# Antibody mutations against an HTH IS21-type domain

A glutamate on a helix marks the modelled binding site on this target, the HTH IS21-type domain-containing protein from Faecalibacterium sp. An77. The binder is an antibody Fv. All structures here are predictions, and every effect on binding is judged from computed interfaces rather than measured.

Target sequence: MIRSGLILMIKDLAGKGKSAYAIGQEIGISKNTARKYMEQADRQHGLKGVSKGSKLDPYKPQLNEWMGQGIFNCVVLLERLRELGYDGGMSILKAYVHPYRPAKAAPAIS

Starting Fv: VH: QVQLVQSGAELKKPGSSVKVSCKASGYTFTKHNMNWVKQAPGQGLEWIGRIRPADDRIHYNQDFKDKATLTVDKSTNTAYMELSSLRSEDTAVYYCARRPGIAITDWGQGTLVTVSS VL: DIQMTQSPSTLSASVGDRVTITCKASENVFMFGSWYQQKPGKAPKLLIYGISKLQTGVPSRFSGSGSGTDFTLTISSLQPDDFATYYCGQISVTSNTFGQGTKVEVK

The predicted pose of the binder on its target:
Amino acid sequence: MIRSGLILMIKDLAGKGKSAYAIGQEIGISKNTARKYMEQADRQHGLKGVSKGSKLDPYKPQLNEWMGQGIFNCVVLLERLRELGYDGGMSILKAYVHPYRPAKAAPAIS
Amino acid sequence: QVQLVQSGAELKKPGSSVKVSCKASGYTFTKHNMNWVKQAPGQGLEWIGRIRPADDRIHYNQDFKDKATLTVDKSTNTAYMELSSLRSEDTAVYYCARRPGIAITDWGQGTLVTVSS
Amino acid sequence: DIQMTQSPSTLSASVGDRVTITCKASENVFMFGSWYQQKPGKAPKLLIYGISKLQTGVPSRFSGSGSGTDFTLTISSLQPDDFATYYCGQISVTSNTFGQGTKVEVK
């Protein structure tokens, strides 16, 4: 199941001002499907305020994919991000990942 | 302001080796990956590998793991690529390239390595 | 092992034409797609990163769009300086891959 990861990607792109068409093109879904998830992301979005860009921003879609695969260990995630050129700290990463951690680890199903 | 200055052209015999240097300036050398890219005459770009200077973490293209050796000298802000057992198909322009994030932003001027009998 | 396929391989165009070059990736590259321009005897130059972000100093007639599996470089009105070879690129945790290149030449 990748619904929460997909919603996160759509929300990130929408927050950058991208249209449903642009989001659909970027993540490989139709504009109508992107619009559907944009509406769903708005309902699920907490009161997270507008933030300045962070060093993590270009890596968030990959992070969302890894979290959708059940990977939440920030030591593992940070090492992978280092390979992709992330030069930010663990604190930024933990802050991003924390809201998405499950209360308990779920069994992996592939 | 970022500059990558590579060593000069090399003319080599088959079976020999060559070490290409890439001196970096204008940024903190240890903060960013250094890539090496091959371009044979009339051909496209082929990634050789990258090295992270802070801890010498290296990834090689499998096609080059027995051909290329990547190193850095942090005291001189210089990256090196050594090619061993040179053959005619190793004739190419070789680039060093800095990747500070998700894309290569700076390229060296290229080093032509010619392998001929 | 991400493979990058560009189309077309060669494109003949005139000044003022809208030029579109596409890159298909064998796997989702997320935001890690980029476009480079190379002229004969010169090193490549970054044009677009993050699929759609214009690199500083690159003219606004260049744009990127698409997805992590199919992304596009567009030149809205081709200029004489734009006759060159264009490469898409991507990164992953373990590798970089380039497309085979698209030569844009004078019609």
């Amino acid at each position: 199941m990748i619904r929460s990861g997909l919603i996160l990607m759509i929300k990130d792109l929408a927050g950058k001002g991208k249209s449903a068409y642009a989001i659909g093109q970027e993540i490989g879904i139709s504009k109508n499907t992107a619009r559907k998830y944009m509406e769903q992301a708005d309902r699920q979005h907490g009161l997270k305020g507008v933030s300045k860009g962070s060093k993590l921003d270009p890596y968030k879609p990959q992070l969302n994919e890894w979290m959708g695969q059940g990977i939440f260990n920030c030591v593992v995630l940070l090492e992978r991000l280092r390979e992709l050129g992330y030069d930010g700290g663990m604190s930024i990463l933990k802050a991003y990942v924390h809201p998405y951690r499950p209360a308990k680890a779920a069994p992996a199903i592939s | 302001q970022v500059q990558l200055v590579q060593s000069g052209a090399e003319l080599k015999k088959p079976g020999s080796s060559v070490k290409v240097s890439c001196k970096a300036s204008g940024y903190t050398f240890t903060k960013h990956n250094m890539n090496w890219v091959k371009q044979a005459p009339g051909q496209g770009l082929e990634w050789i590998g990258r090295i992270r200077p802070a801890d010498d973490r290296i990834h090689y293209n499998q096609d080059f793991k027995d051909k290329a050796t990547l190193t850095v000298d942090k005291s001189t802000n210089t990256a090196y690529m050594e090619l061993s057992s040179l053959r005619s198909e190793d004739t190419a322009v070789y680039y060093c390239a800095r990747r500070p994030g998700i894309a290569i932003t700076d390229w060296g001027q290229g080093t032509l390595v010619t392998v001929s009998s | 092992d991400i493979q990058m396929t560009q189309s077309p391989s060669t494109l003949s165009a005139s000044v003022g034409d809208r030029v579109t070059i596409t890159c298909k990736a064998s796997e989702n590259v997320f935001m890690f797609g980029s476009w480079y321009q190379q002229k004969p005897g010169k090193a490549p130059k970054l044009l677009i990163y993050g699929i759609s972000k214009l690199q500083t100093g690159v003219p606004s007639r260049f744009s990127g769009s698409g997805s992590g599996t199919d992304f596009t470089l567009t030149i809205s009105s081709l200029q004489p300086d734009d006759f060159a070879t264009y490469y898409c690129g991507q990164i992953s945790v373990t590798s970089n891959t380039f497309g085979q290149g698209t030569k844009v030449e004078v019609k």

Numbering is sequential along each chain and follows no antibody scheme. At the start, heavy-chain Arg50, Arg57 and His59 meet that glutamate, target Glu83, while heavy-chain Arg52 and Arg57 pair with target Glu79. Light-chain Phe32, Ile91 and Val93 gather around target Leu84. Each round mutates the parent sequence, meaning the best design so far.

## Round 1

Light-chain Phe32 to Leu, Ser92 to Phe and Val93 to Gly give an interaction predicted to lose much of the parent sequence's strength. In the parent, Phe32 in CDR-L1 rests against target Tyr59, Gln62 and Leu84. In CDR-L3, Val93 covers target Trp66, Glu83 and Leu84, and Ser92 grazes the last two. The variant has no reliable pose, perhaps because it removes hydrophobic cover while adding bulk beside it. It is discarded.

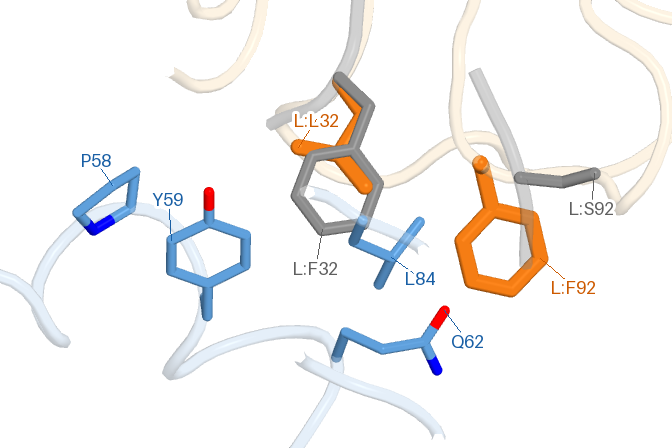
Light-chain Phe32 to Leu and Ser92 to Phe are overlaid on the parent pose, with old side chains gray, new ones orange and target Pro58, Tyr59, Gln62 and Leu84 blue. In every panel, a dashed line is a polar contact in that particular model; only those that persist from model to model count as bonds in the text.

## Round 2

Changing heavy-chain Asn33 to His and Arg99 to Gln seems to help predicted binding. In CDR-H1, Asn33 only brushes target Arg82 and Glu83, whereas the histidine ring lies against Glu83. In CDR-H3, Gln99 gives up the arginine's hydrogen bonds to the backbone of target Glu83 and Leu84. The new packing may outweigh that loss, but neither mutation is tested alone. Both are carried forward.

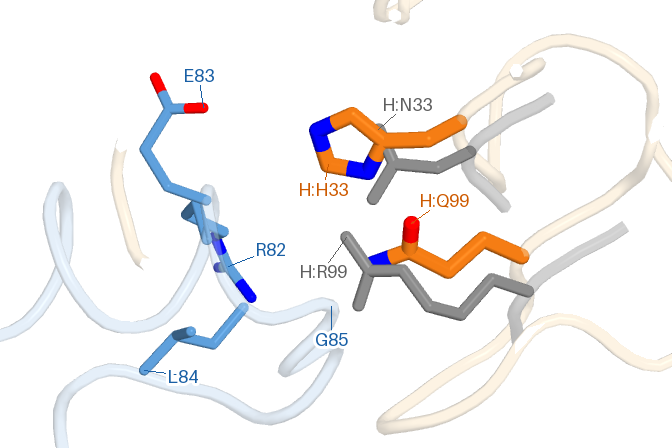
Heavy-chain Asn33 to His and Arg99 to Gln appear with target Arg82, Glu83, Leu84 and Gly85.

## Round 3

Computed scoring places light-chain Met31 to Glu above the parent sequence. This CDR-L1 side chain shifts from target Pro61 to Pro58, and heavy-chain Arg57 loses its salt bridge to target Glu79. These contacts do not explain the gain, although glutamate may suit a partly exposed position better than methionine. The mutation is kept.

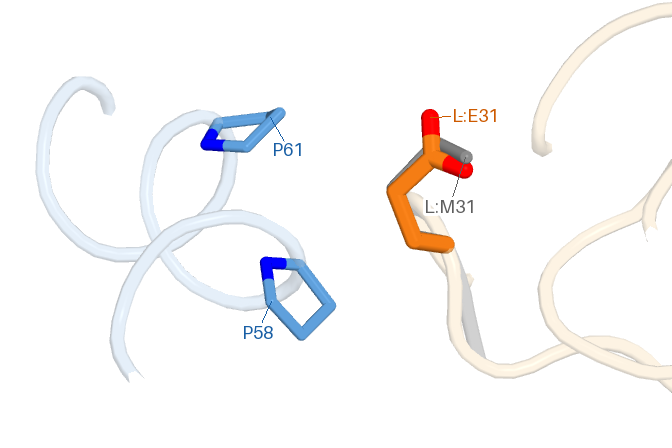
Light-chain Met31 to Glu is shown with target Pro58 and Pro61.

## Round 4

With heavy-chain His33 to Asn and light-chain Phe30 to Trp and Phe32 to Ile, the modelled interaction loses strength against the parent sequence. Asn33 trades packing on target Glu83 for a hydrogen bond to the target Arg82 backbone. Trp30 covers target Pro61, Gln62 and Glu65 as phenylalanine does, while Ile32 keeps target Leu84 but loses Tyr59 and Gln62.

Contacts appear elsewhere, including heavy-chain His32 with target Asp87, but heavy-chain His59 and light-chain Glu31 lose their packing. No single cause can be assigned, and the parent stands.

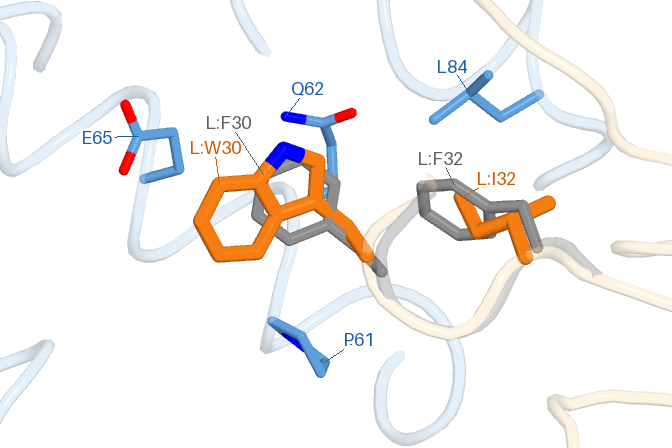
Light-chain Phe30 to Trp and Phe32 to Ile are overlaid near target Pro61, Gln62, Glu65 and Leu84.

## Round 5

Combining heavy-chain Gly101 to Met with light-chain Phe32 to Trp and Val93 to Ser seems to hurt predicted binding badly. In the parent, Gly101 in CDR-H3 skims target Tyr59, Leu84 and Gly85, and both light-chain residues press on that leucine. No dependable pose emerges for the variant. The larger side chains may crowd this patch, while serine replaces a nonpolar contact with a hydroxyl. None is kept.

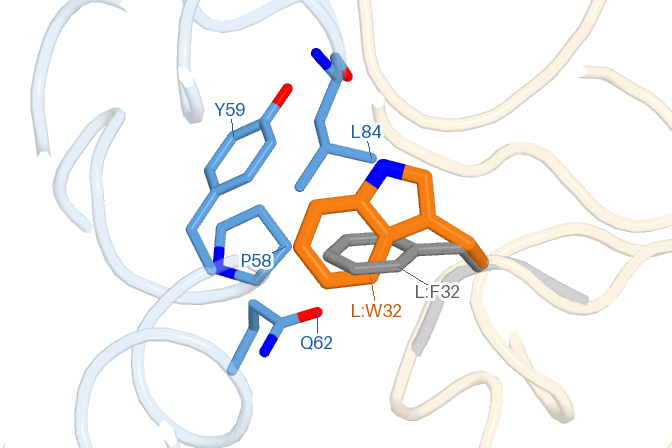
Light-chain Phe32 to Trp is laid onto the parent pose beside target Pro58, Tyr59, Gln62 and Leu84.

## Round 6

Modelling ranks light-chain Phe30 to Trp plus Phe32 to Ile below the parent sequence. Trp30 again retains target Pro61, Gln62 and Glu65, Ile32 reaches only target Leu84, and light-chain Glu31 leaves target Pro58. The pair is therefore unfavorable in this parent even without the heavy-chain mutation of round 4, possibly because CDR-L1 covers less of the helix. Both are dropped.

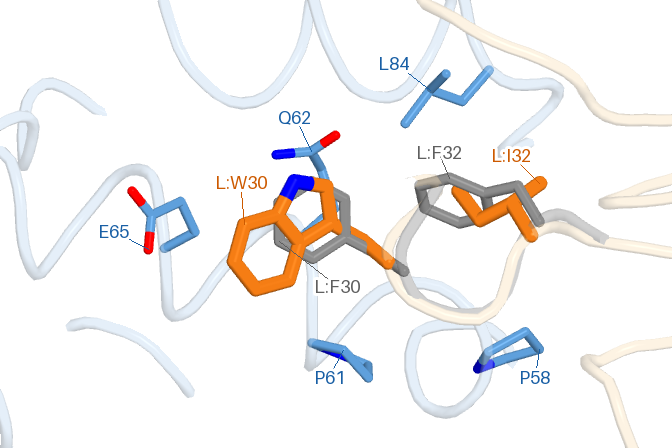
Light-chain Phe30 to Trp and Phe32 to Ile are superimposed beside target Pro58, Pro61, Gln62, Glu65 and Leu84.

## Round 7

The variant with light-chain Phe30 to Trp and Ser52 to Thr makes a weaker predicted interaction than the parent sequence. Trp30 keeps the existing packing and adds a hydrogen bond to target Gln62, which a phenylalanine side chain cannot offer. Position 52 in CDR-L2 has no lasting target contact with either side chain. The contacts leave the loss unexplained, and the parent stays.

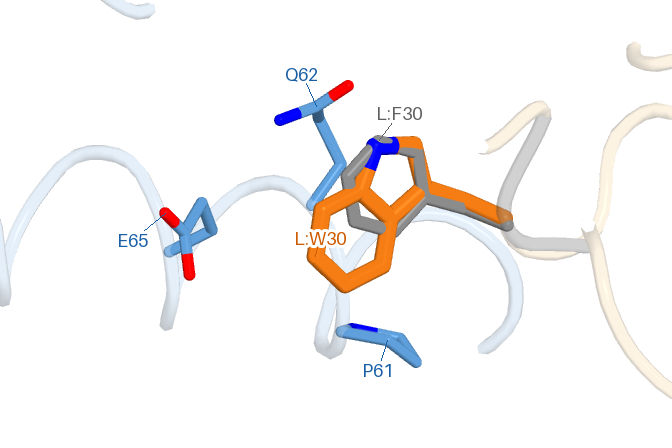
Light-chain Phe30 to Trp is overlaid beside target Pro61, Gln62 and Glu65.

## Round 8

Changing heavy-chain Gly101 to Tyr and Ile102 to Val seems to hurt in the model. Tyr101 leans on target Pro58 in place of glycine's light contacts, and Val102 keeps isoleucine's partners, target Pro58 and Tyr59. Heavy-chain His33 gains a hydrogen bond to target Glu83 and heavy-chain Arg57 regains target Glu79, but heavy-chain His59 loses packing. CDR-H3 may need glycine's small size or flexibility, though the shorter valine could also matter. Neither is kept.

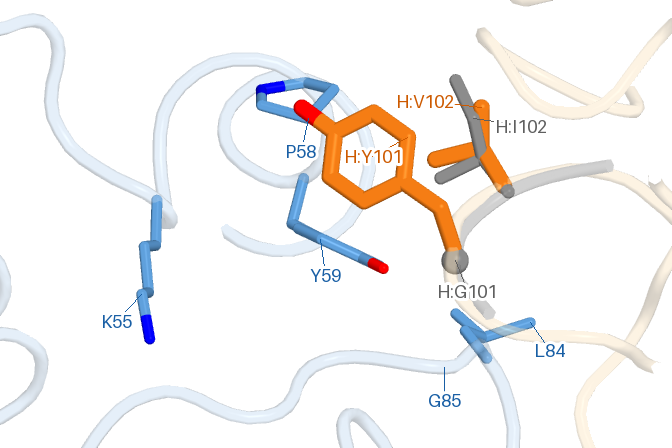
Heavy-chain Gly101 to Tyr and Ile102 to Val appear with target Pro58, Tyr59, Leu84 and Gly85.

## Round 9

Computed scoring puts heavy-chain His33 to Asn and Asp55 to Asn, together with light-chain Phe30 to Trp, above the parent sequence. Asn33 replaces ring packing with hydrogen bonds to the backbone of target Arg82 and Glu83. Asn55 in CDR-H2 just reaches target Glu79, and Trp30 adds a hydrogen bond to target Gln62.

The heavy-chain arginines also rearrange: Arg50 exchanges a backbone hydrogen bond for packing on target Glu83, Arg52 settles against target Arg82, and Arg57 moves its salt bridge from target Glu83 to Glu79. Removing a negative charge near these glutamates plausibly helps, but that effect is not isolated. All three mutations are carried forward.

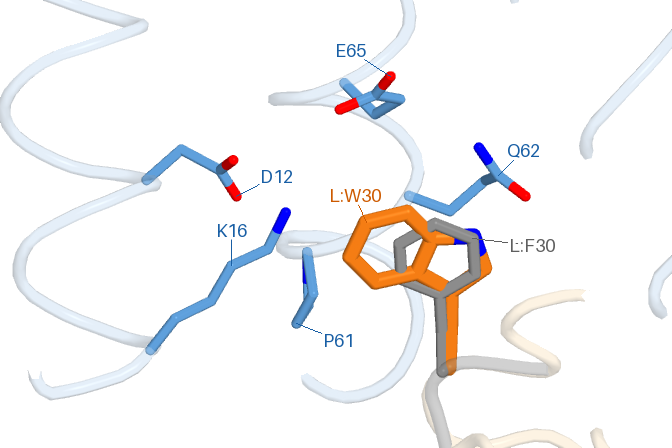
Light-chain Phe30 to Trp is superimposed with target Asp12, Lys16, Pro61, Gln62 and Glu65 in view.

## Round 10

The light-chain Gly33 to Leu variant is predicted to keep about the strength of the parent sequence. Neither residue at this CDR-L1 position steadily touches the target. Elsewhere, heavy-chain His32 gains contact with target Asp87 and light-chain Glu31 loses target Pro58, which may balance out. The parent is unchanged.

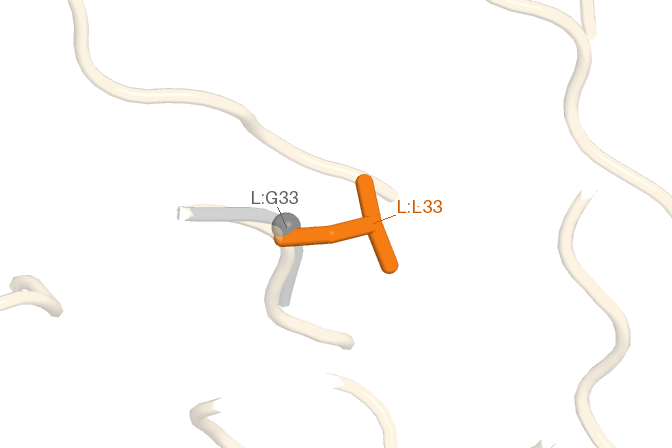
Light-chain Gly33 to Leu is overlaid, with no target residue close enough to draw.

## Round 11

Heavy-chain Pro100 to Leu with light-chain Ser92 to Ile seems to do great harm to predicted binding. In the parent, Pro100 lightly meets target Gly85 and Asp87, and Ser92 sits at the edge of target Glu83 and Leu84. The variant cannot be placed with confidence. Losing proline may loosen CDR-H3, and bulk at light-chain 92 may be poorly tolerated, consistent with round 1. Both are discarded.

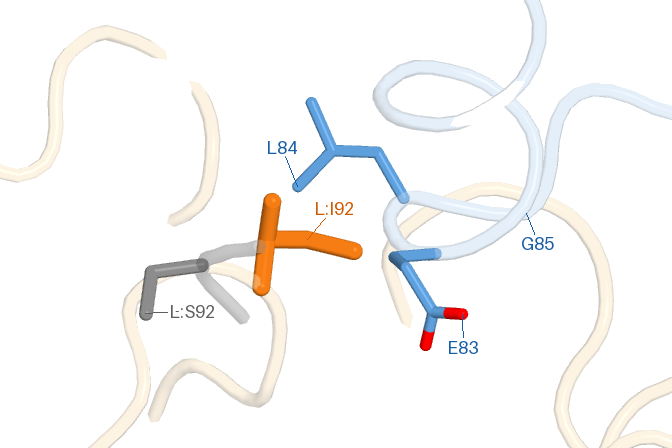
Light-chain Ser92 to Ile is laid onto the parent pose near target Glu83, Leu84 and Gly85.

## Round 12

Modelling places light-chain Phe32 to Ile plus Gly33 to Leu above the parent sequence. Ile32 keeps target Leu84 and gives up Tyr59 and Gln62, while Leu33 stays off the target. Heavy-chain Gln99 gains a hydrogen bond to the target Leu84 backbone, and light-chain Glu31 moves from target Pro58 to Pro61.

Leu33 alone is neutral in round 10, so Ile32 appears to supply the gain in this setting. Its presence in the weaker variants of rounds 4 and 6 suggests that it depends on Leu33 or on the updated heavy chain. Both mutations are kept.

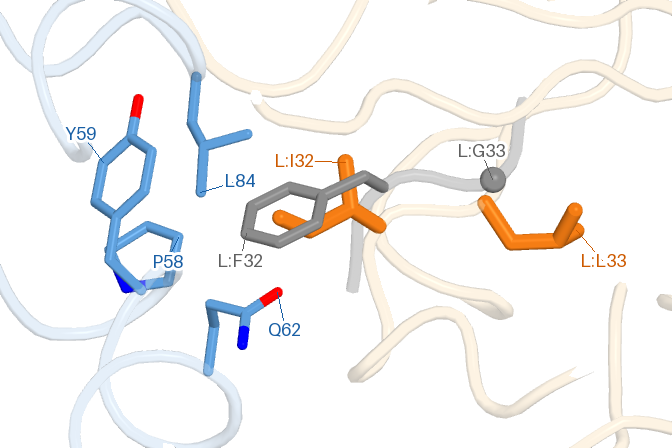
Light-chain Phe32 to Ile and Gly33 to Leu appear with target Pro58, Tyr59, Gln62 and Leu84.

## Round 13

With heavy-chain Gly101 to Asp and light-chain Glu31 to Met and Ser95 to Thr, the computed interaction is far weaker than that of the parent sequence. Asp101 adds a hydrogen bond to target Tyr59, Met31 stays on target Pro61, and position 95 remains out of contact. Heavy-chain Gln99 loses its bond to the target Glu83 backbone. Replacing glycine may distort CDR-H3, and reversing round 3 probably adds to the cost. The parent stands.

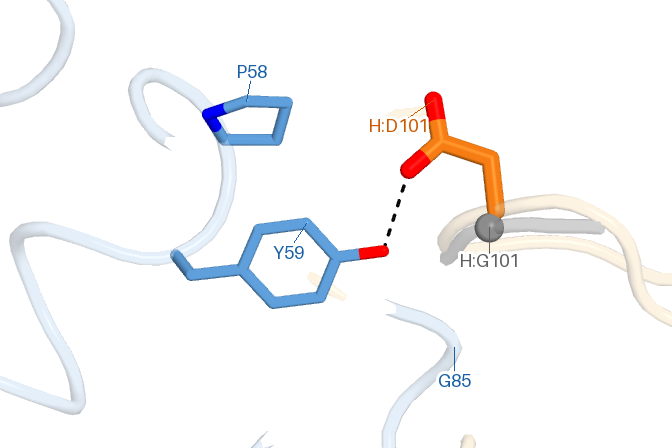
Heavy-chain Gly101 to Asp is overlaid near target Pro58, Tyr59 and Gly85.

## Round 14

The heavy-chain Arg57 to Glu mutation seems to hurt predicted binding severely. The parent's arginine forms a salt bridge with target Glu79, and the variant yields no trustworthy pose. Reversing the charge probably turns attraction into repulsion at this acidic helix. Arginine stays.

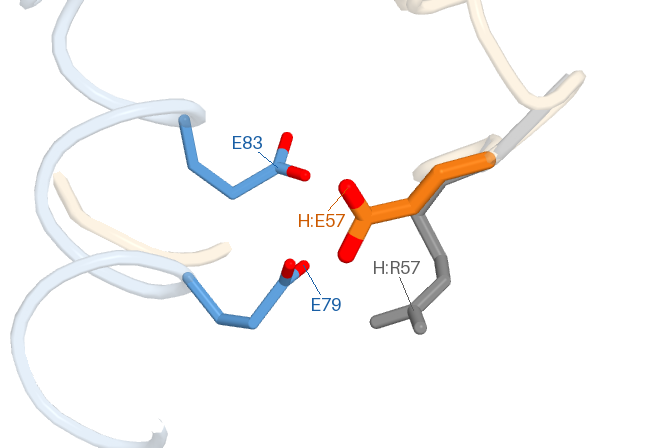
Heavy-chain Arg57 to Glu is laid onto the parent pose beside target Glu79 and Glu83.

## Round 15

Computed scoring puts heavy-chain Gln99 to Arg with light-chain Trp30 to Phe and Glu31 to Met far below the parent sequence. Each restored starting residue keeps the contacts of the one it replaces. The losses lie elsewhere: heavy-chain His32 loses its hydrogen bond to target Asp87, while target Glu83 loses a backbone bond from heavy-chain Asn33 and packing from heavy-chain Arg50. The effect therefore looks indirect, and the reversions are rejected.

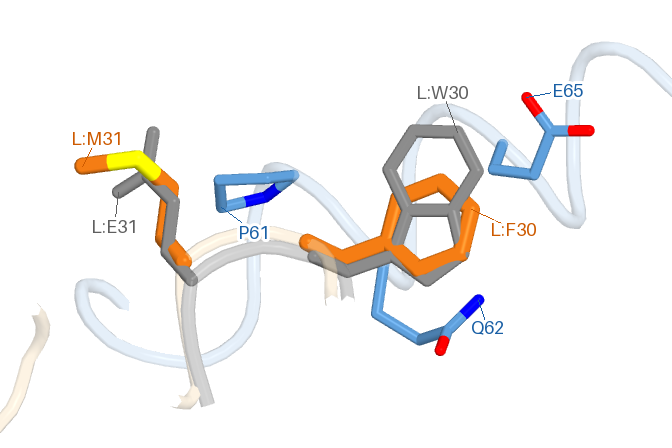
Light-chain Trp30 to Phe and Glu31 to Met appear with target Pro61, Gln62 and Glu65.

## Round 16

Heavy-chain Asn33 to His and Pro100 to Lys, with light-chain Trp30 to Phe, give an interaction expected to lose strength against the parent sequence. His33 bonds to the backbone of target Arg82 but no longer Glu83. Lys100 loses proline's faint contacts, and Phe30 retains tryptophan's partners. Heavy-chain Arg50 loses its salt bridge and packing with target Glu83, and heavy-chain Lys31 leaves target Asp87. A looser hold on that glutamate may explain the decline. None is kept.

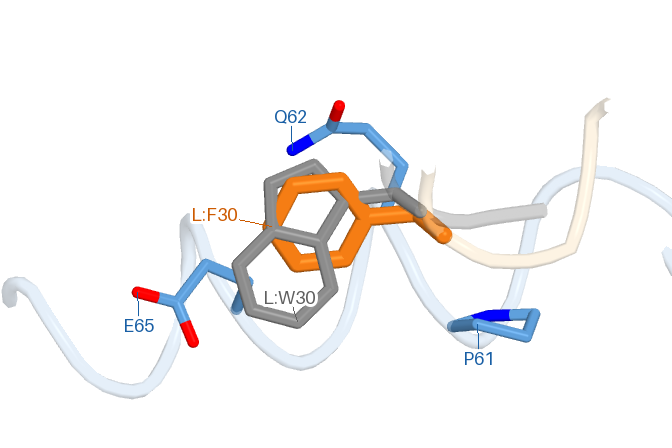
Light-chain Trp30 to Phe is shown with target Pro61, Gln62 and Glu65.

## Round 17

The light-chain Ile32 to Met mutation seems to hurt modelled binding. The longer side chain reaches target Tyr59 as well as Leu84, and light-chain Trp30 gains a hydrogen bond to target Gln62. However, heavy-chain Gln99 loses its bond to the target Leu84 backbone. Compact, branched isoleucine may let the two chains fit better around this leucine, and it is retained.

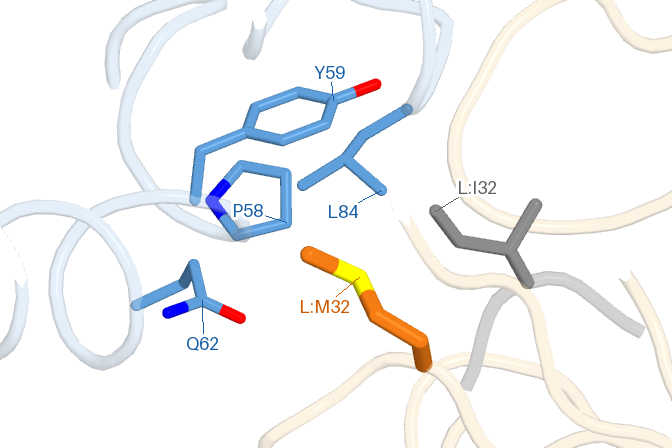
Light-chain Ile32 to Met is shown with target Pro58, Tyr59, Gln62 and Leu84.

## Round 18

Modelling ranks heavy-chain Arg52 to Thr plus Arg57 to Asp far below the parent sequence. In the parent, Arg52 forms salt bridges with target Glu79 and Glu83, and Arg57 also pairs with Glu79. The variant finds no convincing pose. Any relief from moving a positive charge away from target Arg82 is apparently outweighed by lost salt bridges and added acidity, in line with round 14. Both are discarded.

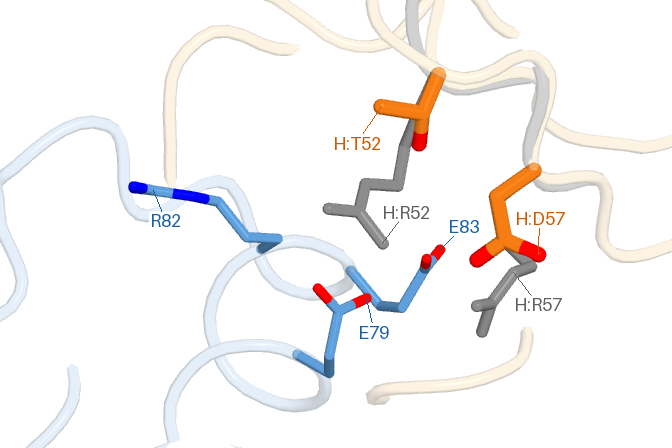
Heavy-chain Arg52 to Thr and Arg57 to Asp are laid onto the parent pose near target Glu79, Arg82 and Glu83.

## Resulting design

The best design comes from round 12, with a confidently modelled interface and far better predicted binding than the start. It carries heavy-chain Asp55 to Asn and Arg99 to Gln, and light-chain Phe30 to Trp, Met31 to Glu, Phe32 to Ile and Gly33 to Leu.

Final Fv: VH: QVQLVQSGAELKKPGSSVKVSCKASGYTFTKHNMNWVKQAPGQGLEWIGRIRPANDRIHYNQDFKDKATLTVDKSTNTAYMELSSLRSEDTAVYYCARQPGIAITDWGQGTLVTVSS VL: DIQMTQSPSTLSASVGDRVTITCKASENVWEILSWYQQKPGKAPKLLIYGISKLQTGVPSRFSGSGSGTDFTLTISSLQPDDFATYYCGQISVTSNTFGQGTKVEVK

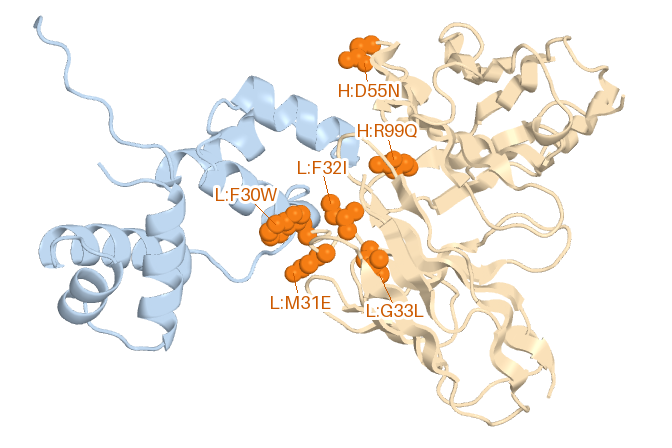
The final complex shows the target in pale blue and the binder in pale orange, with side chains that differ from the start as orange spheres.

## What this target wants from a binder

The predictions favor positive charge facing target Glu79 and Glu83, supplied by heavy-chain Arg50, Arg52 and Arg57, with His59 adding a hydrogen bond. Neutral amides at heavy-chain 33 and 99 suit the target backbone from Arg82 to Leu84, and heavy-chain Lys31 and His32 meet target Asp87.

Around target Leu84, they favor branched hydrophobic side chains: light-chain Ile91, Val93 and, in the final background, Ile32. Heavy-chain Ile102 and light-chain Trp30 cover the helix from target Pro58 to Glu65, where glutamate is preferred to methionine at light-chain 31.

The predictions argue most directly against an acid at heavy-chain 57. Replacing heavy-chain Pro100 or Gly101, enlarging light-chain Ser92 and shrinking light-chain Val93 also look best avoided, although these are tested only alongside other mutations.